Minibinder design against an Ekhidna sigma-70 family factor

A phenylalanine on one of the target's helices is the landmark of this site, with leucine and methionine nearby and charged residues around them. The target is a sigma-70 family RNA polymerase sigma factor from an unclassified Ekhidna, possibly just one domain of it. All structures here, and all gains, losses and ties, are computed estimates rather than measurements.

Target sequence: MEISDEQLMSLVRAGQLDYLNELFHRYSKRIYNYFLKSTLERSDSDDLTQELFVRVMRYRNSYKEGRSVQFWIFQIARNMVKDHFRKMKVHRDQFNPVEVMPEVREEVDEGALENEKKLHLAMKKLPDEKRELLVLSKFQGMKYEQIAKLRNTTVSNIKVQVHRTIKELKDVYFEMSDDE

Starting binder, 65 residues: MEELRRRVEAYFEEYDLTPELRERVIAFVEKMARQFPGLMTEETLIVIMENYRDYKDNPEKYPGR

This is the structural model for those sequences.
């Protein structure tokens, strides 16, 4: 019924870059939220989202026909987050920059913002590897087979880790509510 | 957007696109810039223009048209 991501990317590789409009529209919110939940900073997330789309456009011919577009895009995104934290760790150790508030996009519903804010803070308390697991599996809808491939492990192990991480997040989330 | 349209039109002289492709490129670039502010850098525009020149000049490489 609706043209698949893989079919869109096939058209893009066939020279019809116009189809990137639809592909980016499908992924823009998911990619932004992936970077936001991974980096925990709105300005960094905007920059990374823009850079990801530049990379998809520039390196479109490196996508191998028939492979999952979702997997390819999130593989790029995941590598960008890792590189970002390497740079951020070195940079953070050097100074305390003046907080100049960048302009923020006005795309988030007010009610969803409040719920997202609490969940965002609870996710912040998780170790990076556990946070990544939930971001990929629950917020991005990546299949456990793909996550197992990214982490060089089994689907069974991913299922166990997800279950344990959800319990941990739940405990953190509701502990925060009790303190208020 | 006015500045972006002017930049794209300046490239048309160099890349010799048909009127049909010119409108497709303009529509694509404007839509992307509207949805993703800052995406249309000089480097990105060149990638787009080189792509549609190749698309025009080498139709056998691009099945479907």
């Amino acid at each position: 019924m609706e043209i698949s991501d893989e079919q869109l990317m096939s058209l893009v590789r066939a020279g019809q870059l116009d189809y990137l409009n639809e592909l980016f529209h499908r992924y823009s919110k998911r990619i932004y939220n992936y970077f936001l939940k991974s980096t925990l900073e709105r300005s960094d997330s905007d920059d990374l989202t823009q850079e990801l789309f530049v990379r998809v456009m520039r390196y479109r011919n490196s996508y191998k026909e028939g492979r999952s577009v979702q997997f390819w895009i999130f593989q790029i995104a995941r590598n960008m987050v890792k590189d970002h934290f390497r740079k951020m760790k070195v940079h953070r150790d050097q100074f305390n920059p003046v907080e100049v508030m960048p302009e923020v996009r006005e795309e988030v519903d007010e009610g969803a913002l409040e719920n997202e804010k609490k969940l965002h803070l609870a996710m912040k308390k998780l170790p990076d590897e556990k946070r990544e697991l939930l971001v990929l599996s629950k917020f991005q809808g990546m299949k456990y087979e793909q996550i197992a491939k990214l982490r060089n492990t089994t689907v069974s192990n991913i299922k166990v880790q997800v279950h344990r991480t959800i319990k941990e997040l739940k405990d953190v989330y509701f502990e925060m509510s009790d303190d208020e | 957007m006015e500045e972006l349209r002017r930049r794209v039109e300046a490239y048309f002289e160099e890349y010799d696109l048909t009127p049909e492709l010119r409108e497709r490129v303009i529509a694509f670039v404007e839509k992307m810039a509207r949805q993703f502010p800052g995406l249309m850098t000089e480097e990105t525009l060149i990638v787009i223009m080189e792509n549609y020149r190749d698309y025009k000049d080498n139709p056998e490489k691009y099945p479907g048209r």

Binder helices 2 and 3 and the adjoining loops cover that phenylalanine, Phe24, along with the target's Leu17, Phe53 and Met57. Each variant is built on the incumbent, the best design so far, and compared with it. Mutations are always in the binder.

The V25A, N51Q, K56R variant looks like a worse binder in the prediction. Of these, only Asn51 on helix 3 has steady contacts, lying against target Leu17 and hydrogen-bonding to Arg60 and the Gly15 backbone. The longer glutamine may misplace those bonds, but the model cannot place this variant reliably.

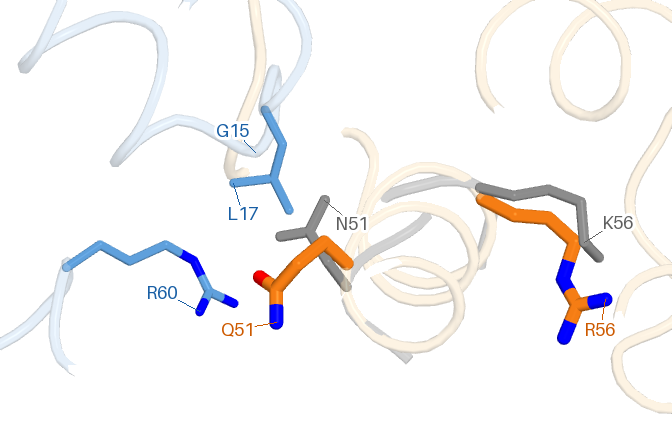
N51Q and K56R overlaid on the earlier pose near target Gly15, Leu17 and Arg60, with old side chains gray, new ones orange and target residues blue. Throughout, dashed lines are the polar contacts of just the one model drawn; the text goes by what most predictions agree on, which may be fewer bonds.

I48F alone likely makes a much poorer binder, by the model's estimate. Ile48 on helix 3 rests against target Met57. With phenylalanine no dependable complex emerges, perhaps because a rigid ring is too bulky there.

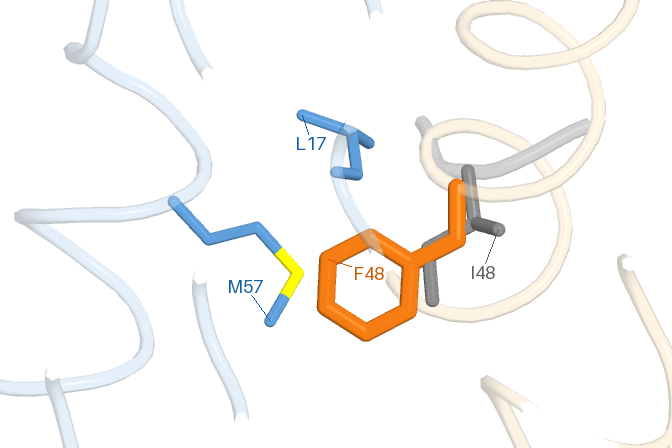
I48F overlaid on the earlier pose, beside target Leu17 and Met57.

From what the model says, M32Q with T44V and N51Q greatly diminishes binding. Met32 on helix 2 covers target Asn21 and Phe24, while Thr44 on helix 3 meets Met57. A polar glutamine may suit Phe24 poorly, but the docking is uncertain and no mutation can be singled out.

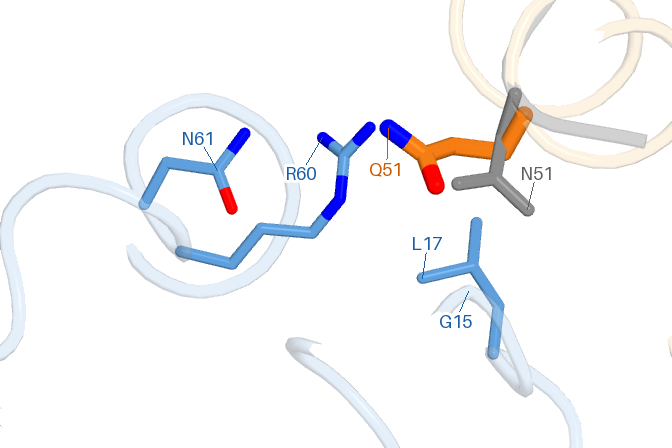
N51Q overlaid on the earlier pose, with target Gly15, Leu17, Arg60 and Asn61.

Swapping in R24Y, M32Y and P37Q is expected to leave a far weaker binder. Tyrosine cannot keep binder Arg24's salt bridge to target Asp18, and a second tyrosine replaces the flexible Met32 over Phe24. Loop residue Pro37 only grazes target Gln50. The new contacts are unresolved.

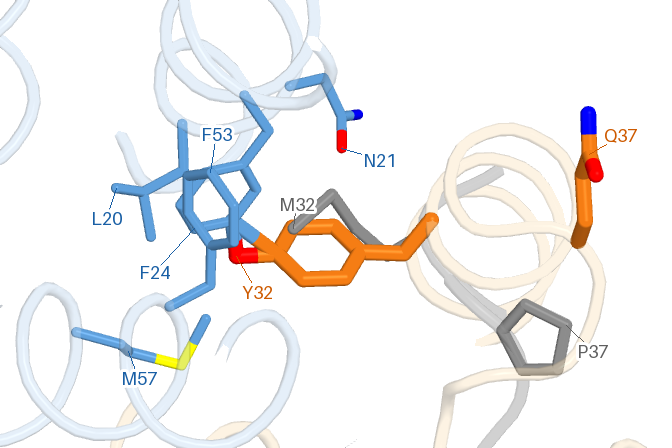
M32Y and P37Q near target Leu20, Asn21, Phe24, Phe53 and Met57.

V47S with I48M and Y62M is predicted to weaken the interaction greatly. The variant removes two branched hydrophobic side chains from helix 3 near target Met57, and a loop ring that lies on Ala14 and Gly15. Poorer packing is plausible, though there is no trustworthy pose to confirm it.

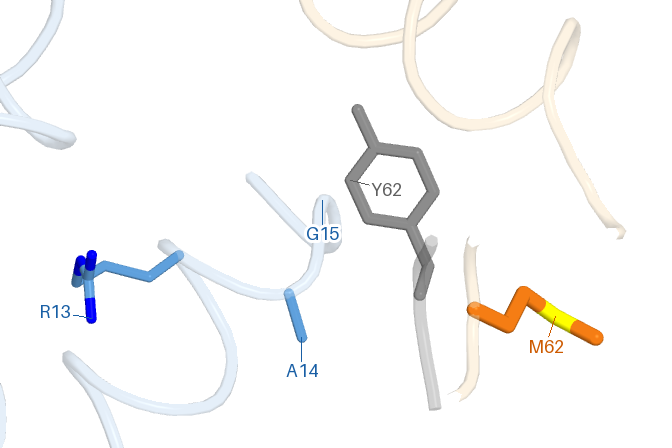
Y62M overlaid on the earlier pose, beside target Arg13, Ala14 and Gly15.

In the F28M, K31Y, Y62F variant, the modelled interaction is much weaker. Phe28 on helix 2 spans target Leu17, Asp18, Leu20 and Asn21, and Lys31 also touches Asn21. Losing that broad ring may matter more than losing the Tyr62 hydroxyl, but the model settles on no clear arrangement.

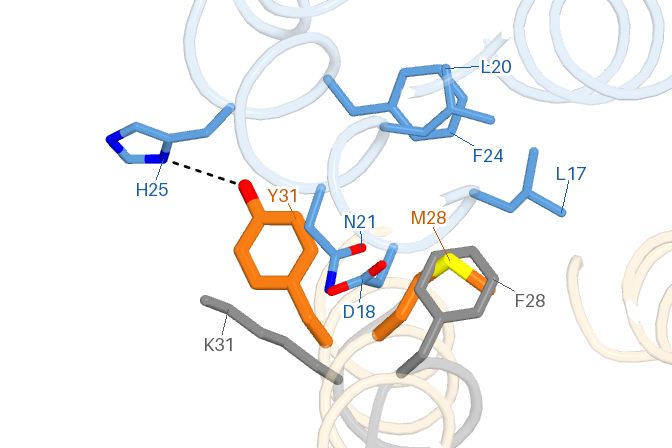
F28M and K31Y with target Leu17, Asp18, Leu20, Asn21, Phe24 and His25.

The F28D, M32F, L39E variant looks like a far worse binder to the model. Aspartate replaces the ring beside target Leu17 and the acidic Asp18, while both Met32 and loop residue Leu39 are changed where they meet Phe24. Burying carboxylates is usually costly, which may be why no convincing pose appears.

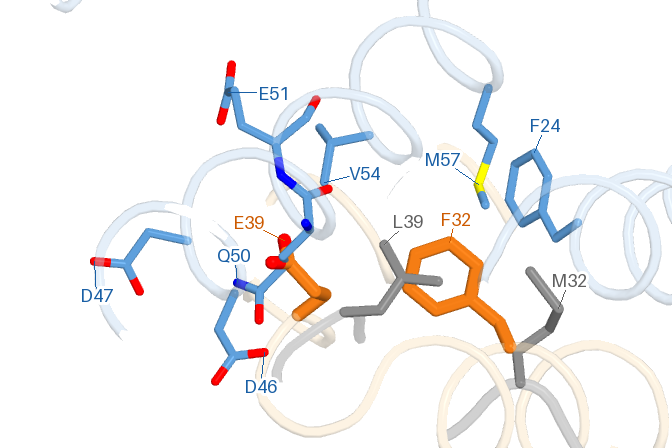
L39E and M32F overlaid on the earlier pose, with target Phe24, Asp46, Gln50, Val54 and Met57.

N51R alone is predicted to give a much poorer binder. A long cation replaces the small amide next to target Arg60. Repulsion and crowding are likely causes, though the variant's placement is unreliable.

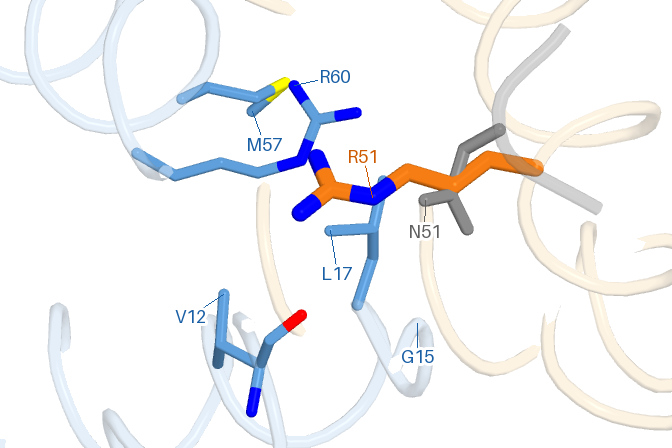
N51R overlaid on the earlier pose, near target Val12, Gly15, Leu17, Met57 and Arg60.

According to the model, F36R greatly enhances binding. Phe36, in the loop after helix 2, lies against target Phe24, Ser28 and Phe53. Arginine keeps the Phe53 contact, adds Thr49, and reaches Asp46 with a salt bridge and a hydrogen bond to its backbone. It seems to supply both a nonpolar stem and a charged anchor. This variant becomes the incumbent.

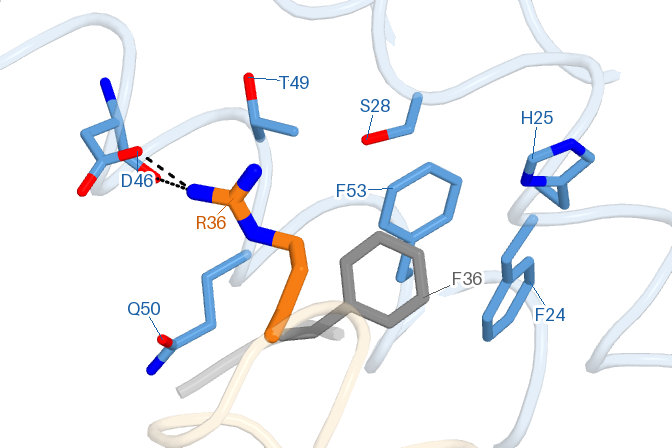
F36R among target Phe24, His25, Ser28, Asp46, Thr49, Gln50 and Phe53.

Swapping in F28W, K31R and R36N should leave a weaker binder, the model suggests. Trp28 extends to target Met57 and Arg31 pairs with Glu22, but Asn36 gives up Asp46, Thr49 and Phe53 for a hydrogen bond to Asn21. The pose shifts, and binder Ile48 loses Met57. The shorter residue at 36 may cost more than the additions return.

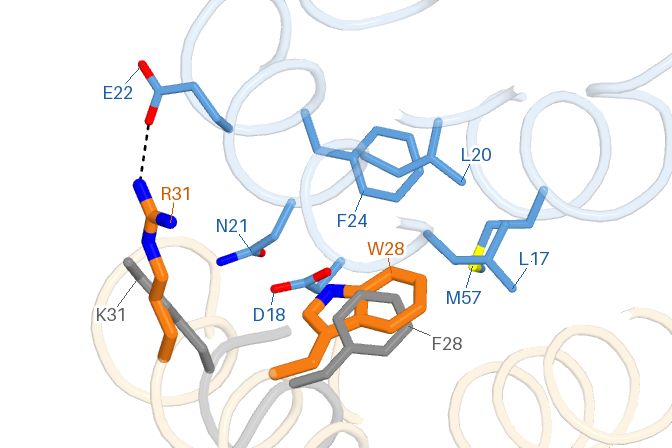
F28W and K31R with target Leu17, Asp18, Asn21, Glu22, Phe24 and Met57.

Q35N with N51I and Y55F is predicted to strengthen the interaction. On helix 3, Ile51 trades hydrogen bonds for packing against target Leu17, Met57 and Arg60, and Phe55 keeps Gly15 but leaves Gln16. On helix 2, Asn35 drops the glutamine's bonds to the target backbone at Asn21 and His25. Binder Phe28 now reaches Met57, although Arg24 loses its bridge to Asp18. A more continuous hydrophobic patch may explain the gain, but no mutation is isolated. All three are carried forward.

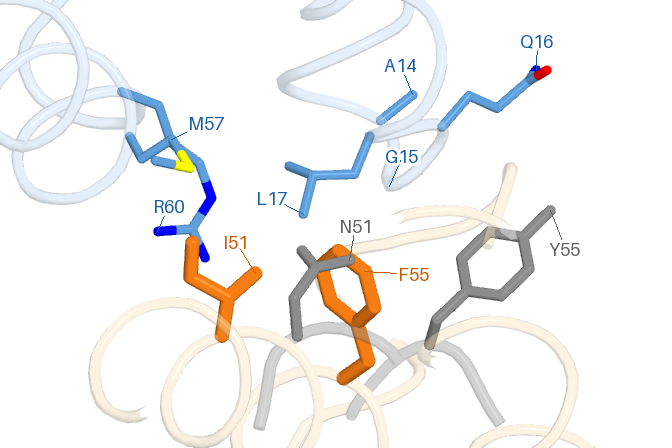
N51I and Y55F beside target Ala14, Gly15, Gln16, Leu17, Met57 and Arg60.

With K31A, M32F and R65H, the computed interaction is greatly weakened. Ala31 hardly reaches target Asn21, Phe32 meets Asn21 and Phe24 without the earlier backbone hydrogen bond, and terminal His65 loses a backbone bond to Ala14. Binder Arg36 also leaves Phe53, and Glu43 loses its salt bridge to Arg58. The damage appears spread across the interface.

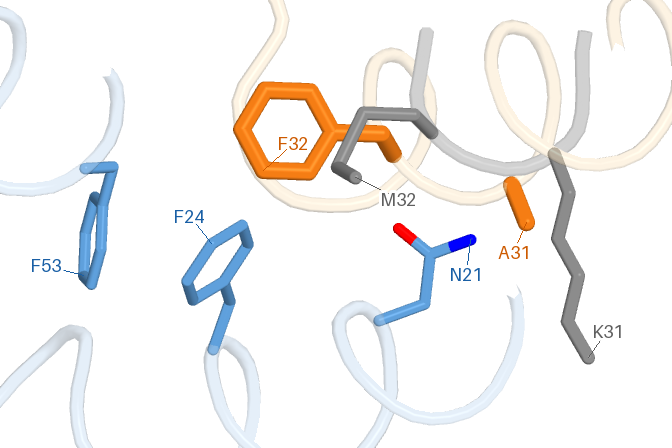
M32F and K31A near target Asn21, Phe24 and Phe53.

The K31R, R36F, D54E variant looks like a better binder in the model. Arg31 keeps target Asn21 and adds a salt bridge to Asp18, while Glu54 on helix 3 preserves the bridge to Arg60. Binder Asn35 gains a hydrogen bond to Asn21. The restored Phe36 lies against target Phe24, His25 and Phe53. In this incumbent, Arg36 already sits on Phe24 and Phe53 with no bridge to Asp46, so a ring may sacrifice little. The three mutations share the credit and form the new incumbent.

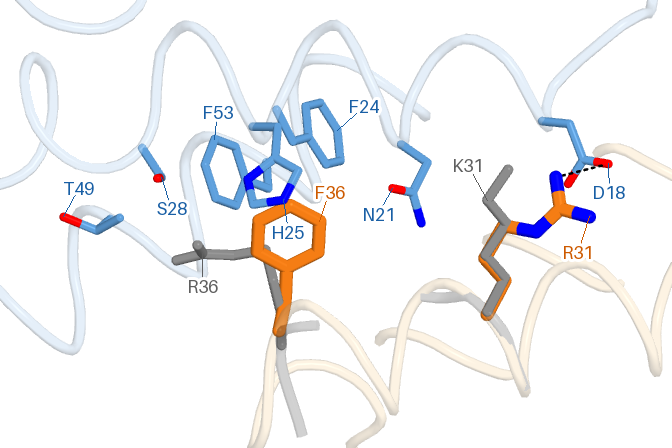
R36F and K31R with target Asp18, Asn21, Phe24, His25, Ser28, Thr49 and Phe53.

L39A likely gives a poorer binder, as modelled. Loop residue Leu39 now leans on target Gln50, which alanine only brushes, and binder Asn35 loses its bond to Asn21. Even this peripheral packing seems useful.

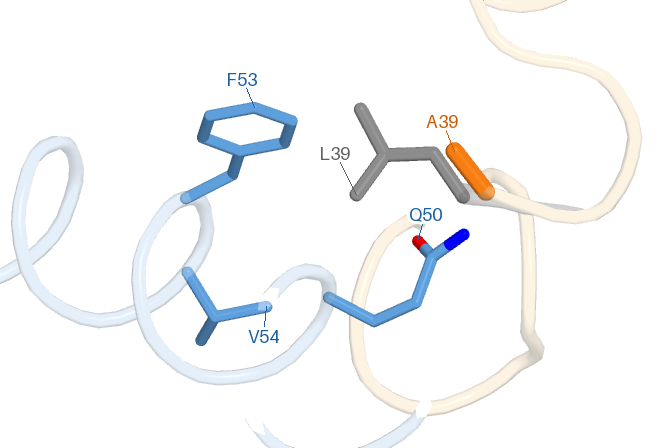
L39A beside target Gln50, Phe53 and Val54.

From the prediction, V47D with F55Y and G64T sharply diminishes binding. Asp47 on helix 3 stays against target Arg58 and adds a salt bridge, and Tyr55 keeps Gly15. Thr64, however, loses glycine's backbone hydrogen bond to target Ala14, and binder Arg65 leaves Gly15. A displaced tail or the cost of shielding the aspartate from water could outweigh the new ion pair.

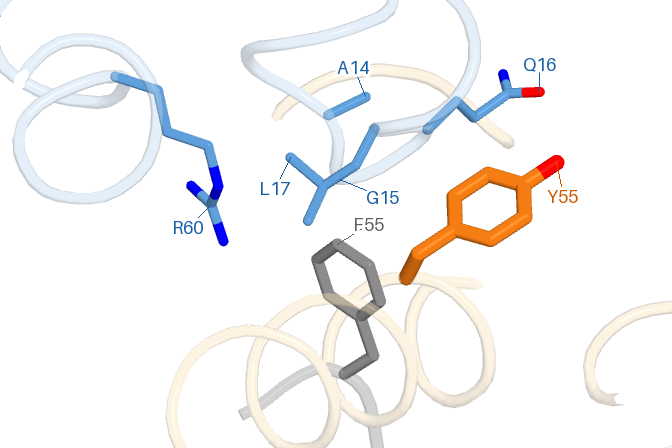
F55Y near target Ala14, Gly15, Gln16, Leu17 and Arg60.

Swapping in F36N is expected to leave a far weaker binder. The ring's packing on target Phe24, His25 and Phe53 gives way to glancing contact with Asn21, Phe24 and Ser28. Asparagine is probably too short to reach Phe53, which both phenylalanine and arginine can do.

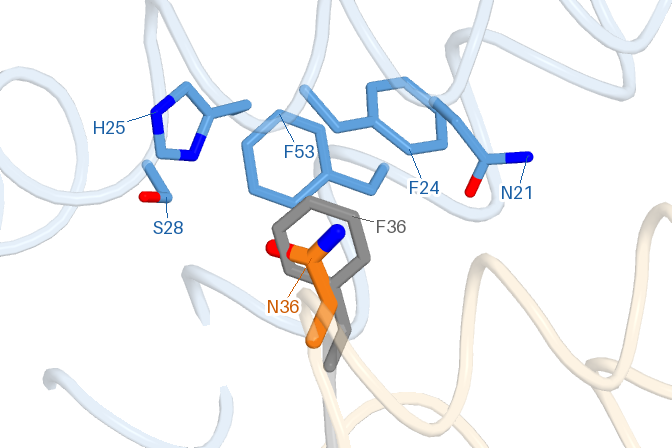
F36N with target Asn21, Phe24, His25, Ser28 and Phe53.

I51D is predicted to weaken the interaction severely. Ile51 sits among target Leu17, Met57 and Arg60, and with aspartate the model finds no reliable complex. Despite the nearby arginine, this spot seems too hydrophobic for a charge, consistent with N51R.

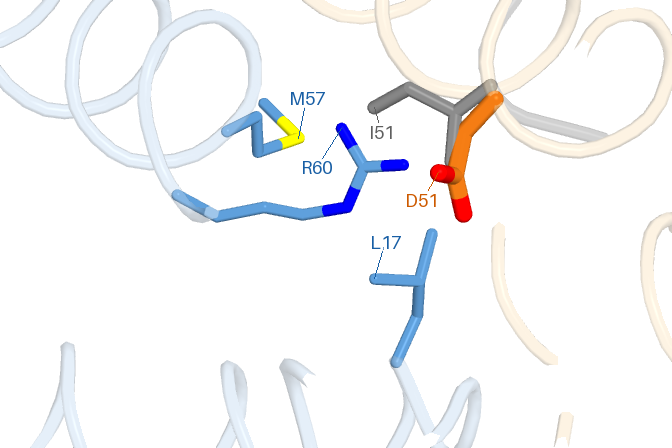
I51D overlaid on the earlier pose, beside target Leu17, Met57 and Arg60.

The best design overall carries K31R, Q35N, N51I, D54E and Y55F, with Phe36 as at the start. Its interface is modelled with confidence, and it is predicted to bind far better than the starting design.

Final sequence: MEELRRRVEAYFEEYDLTPELRERVIAFVERMARNFPGLMTEETLIVIMEIYREFKDNPEKYPGR

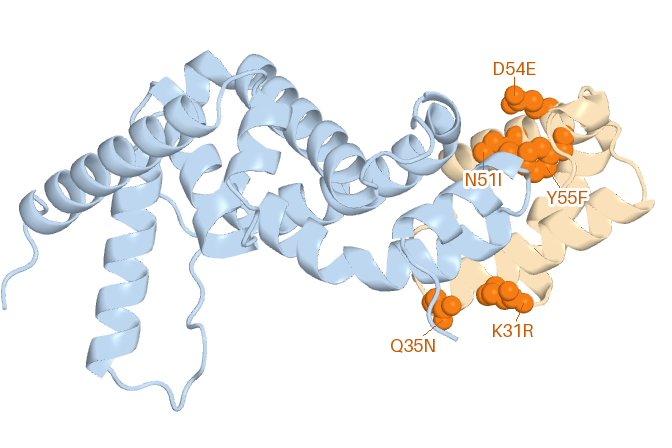
The final complex, with the target pale blue, the binder pale orange and side chains that differ from the start as orange spheres.

The predictions favor a hydrophobic center, with binder Phe28, Ile48 and Ile51 over target Leu17 and Met57, and binder Met32 on Phe24. Position 36 needs a large side chain that reaches target Phe53, with phenylalanine and arginine each succeeding in its own background. Position 39 prefers leucine to alanine. At the rim, the favored design pairs binder Arg31, Glu43 and Glu54 with target Asp18, Arg58 and Arg60, respectively, and lays binder Phe55, Tyr62 and Gly64 along target Ala14 and Gly15.

Single mutations argue against arginine or aspartate at binder position 51, phenylalanine at 48 and asparagine at 36. Replacing Phe28 or Met32 is disfavored too, though only in combinations. Added salt bridges do not by themselves assure a predicted gain, so the modelling favors charges that complement the rim while leaving the central packing intact.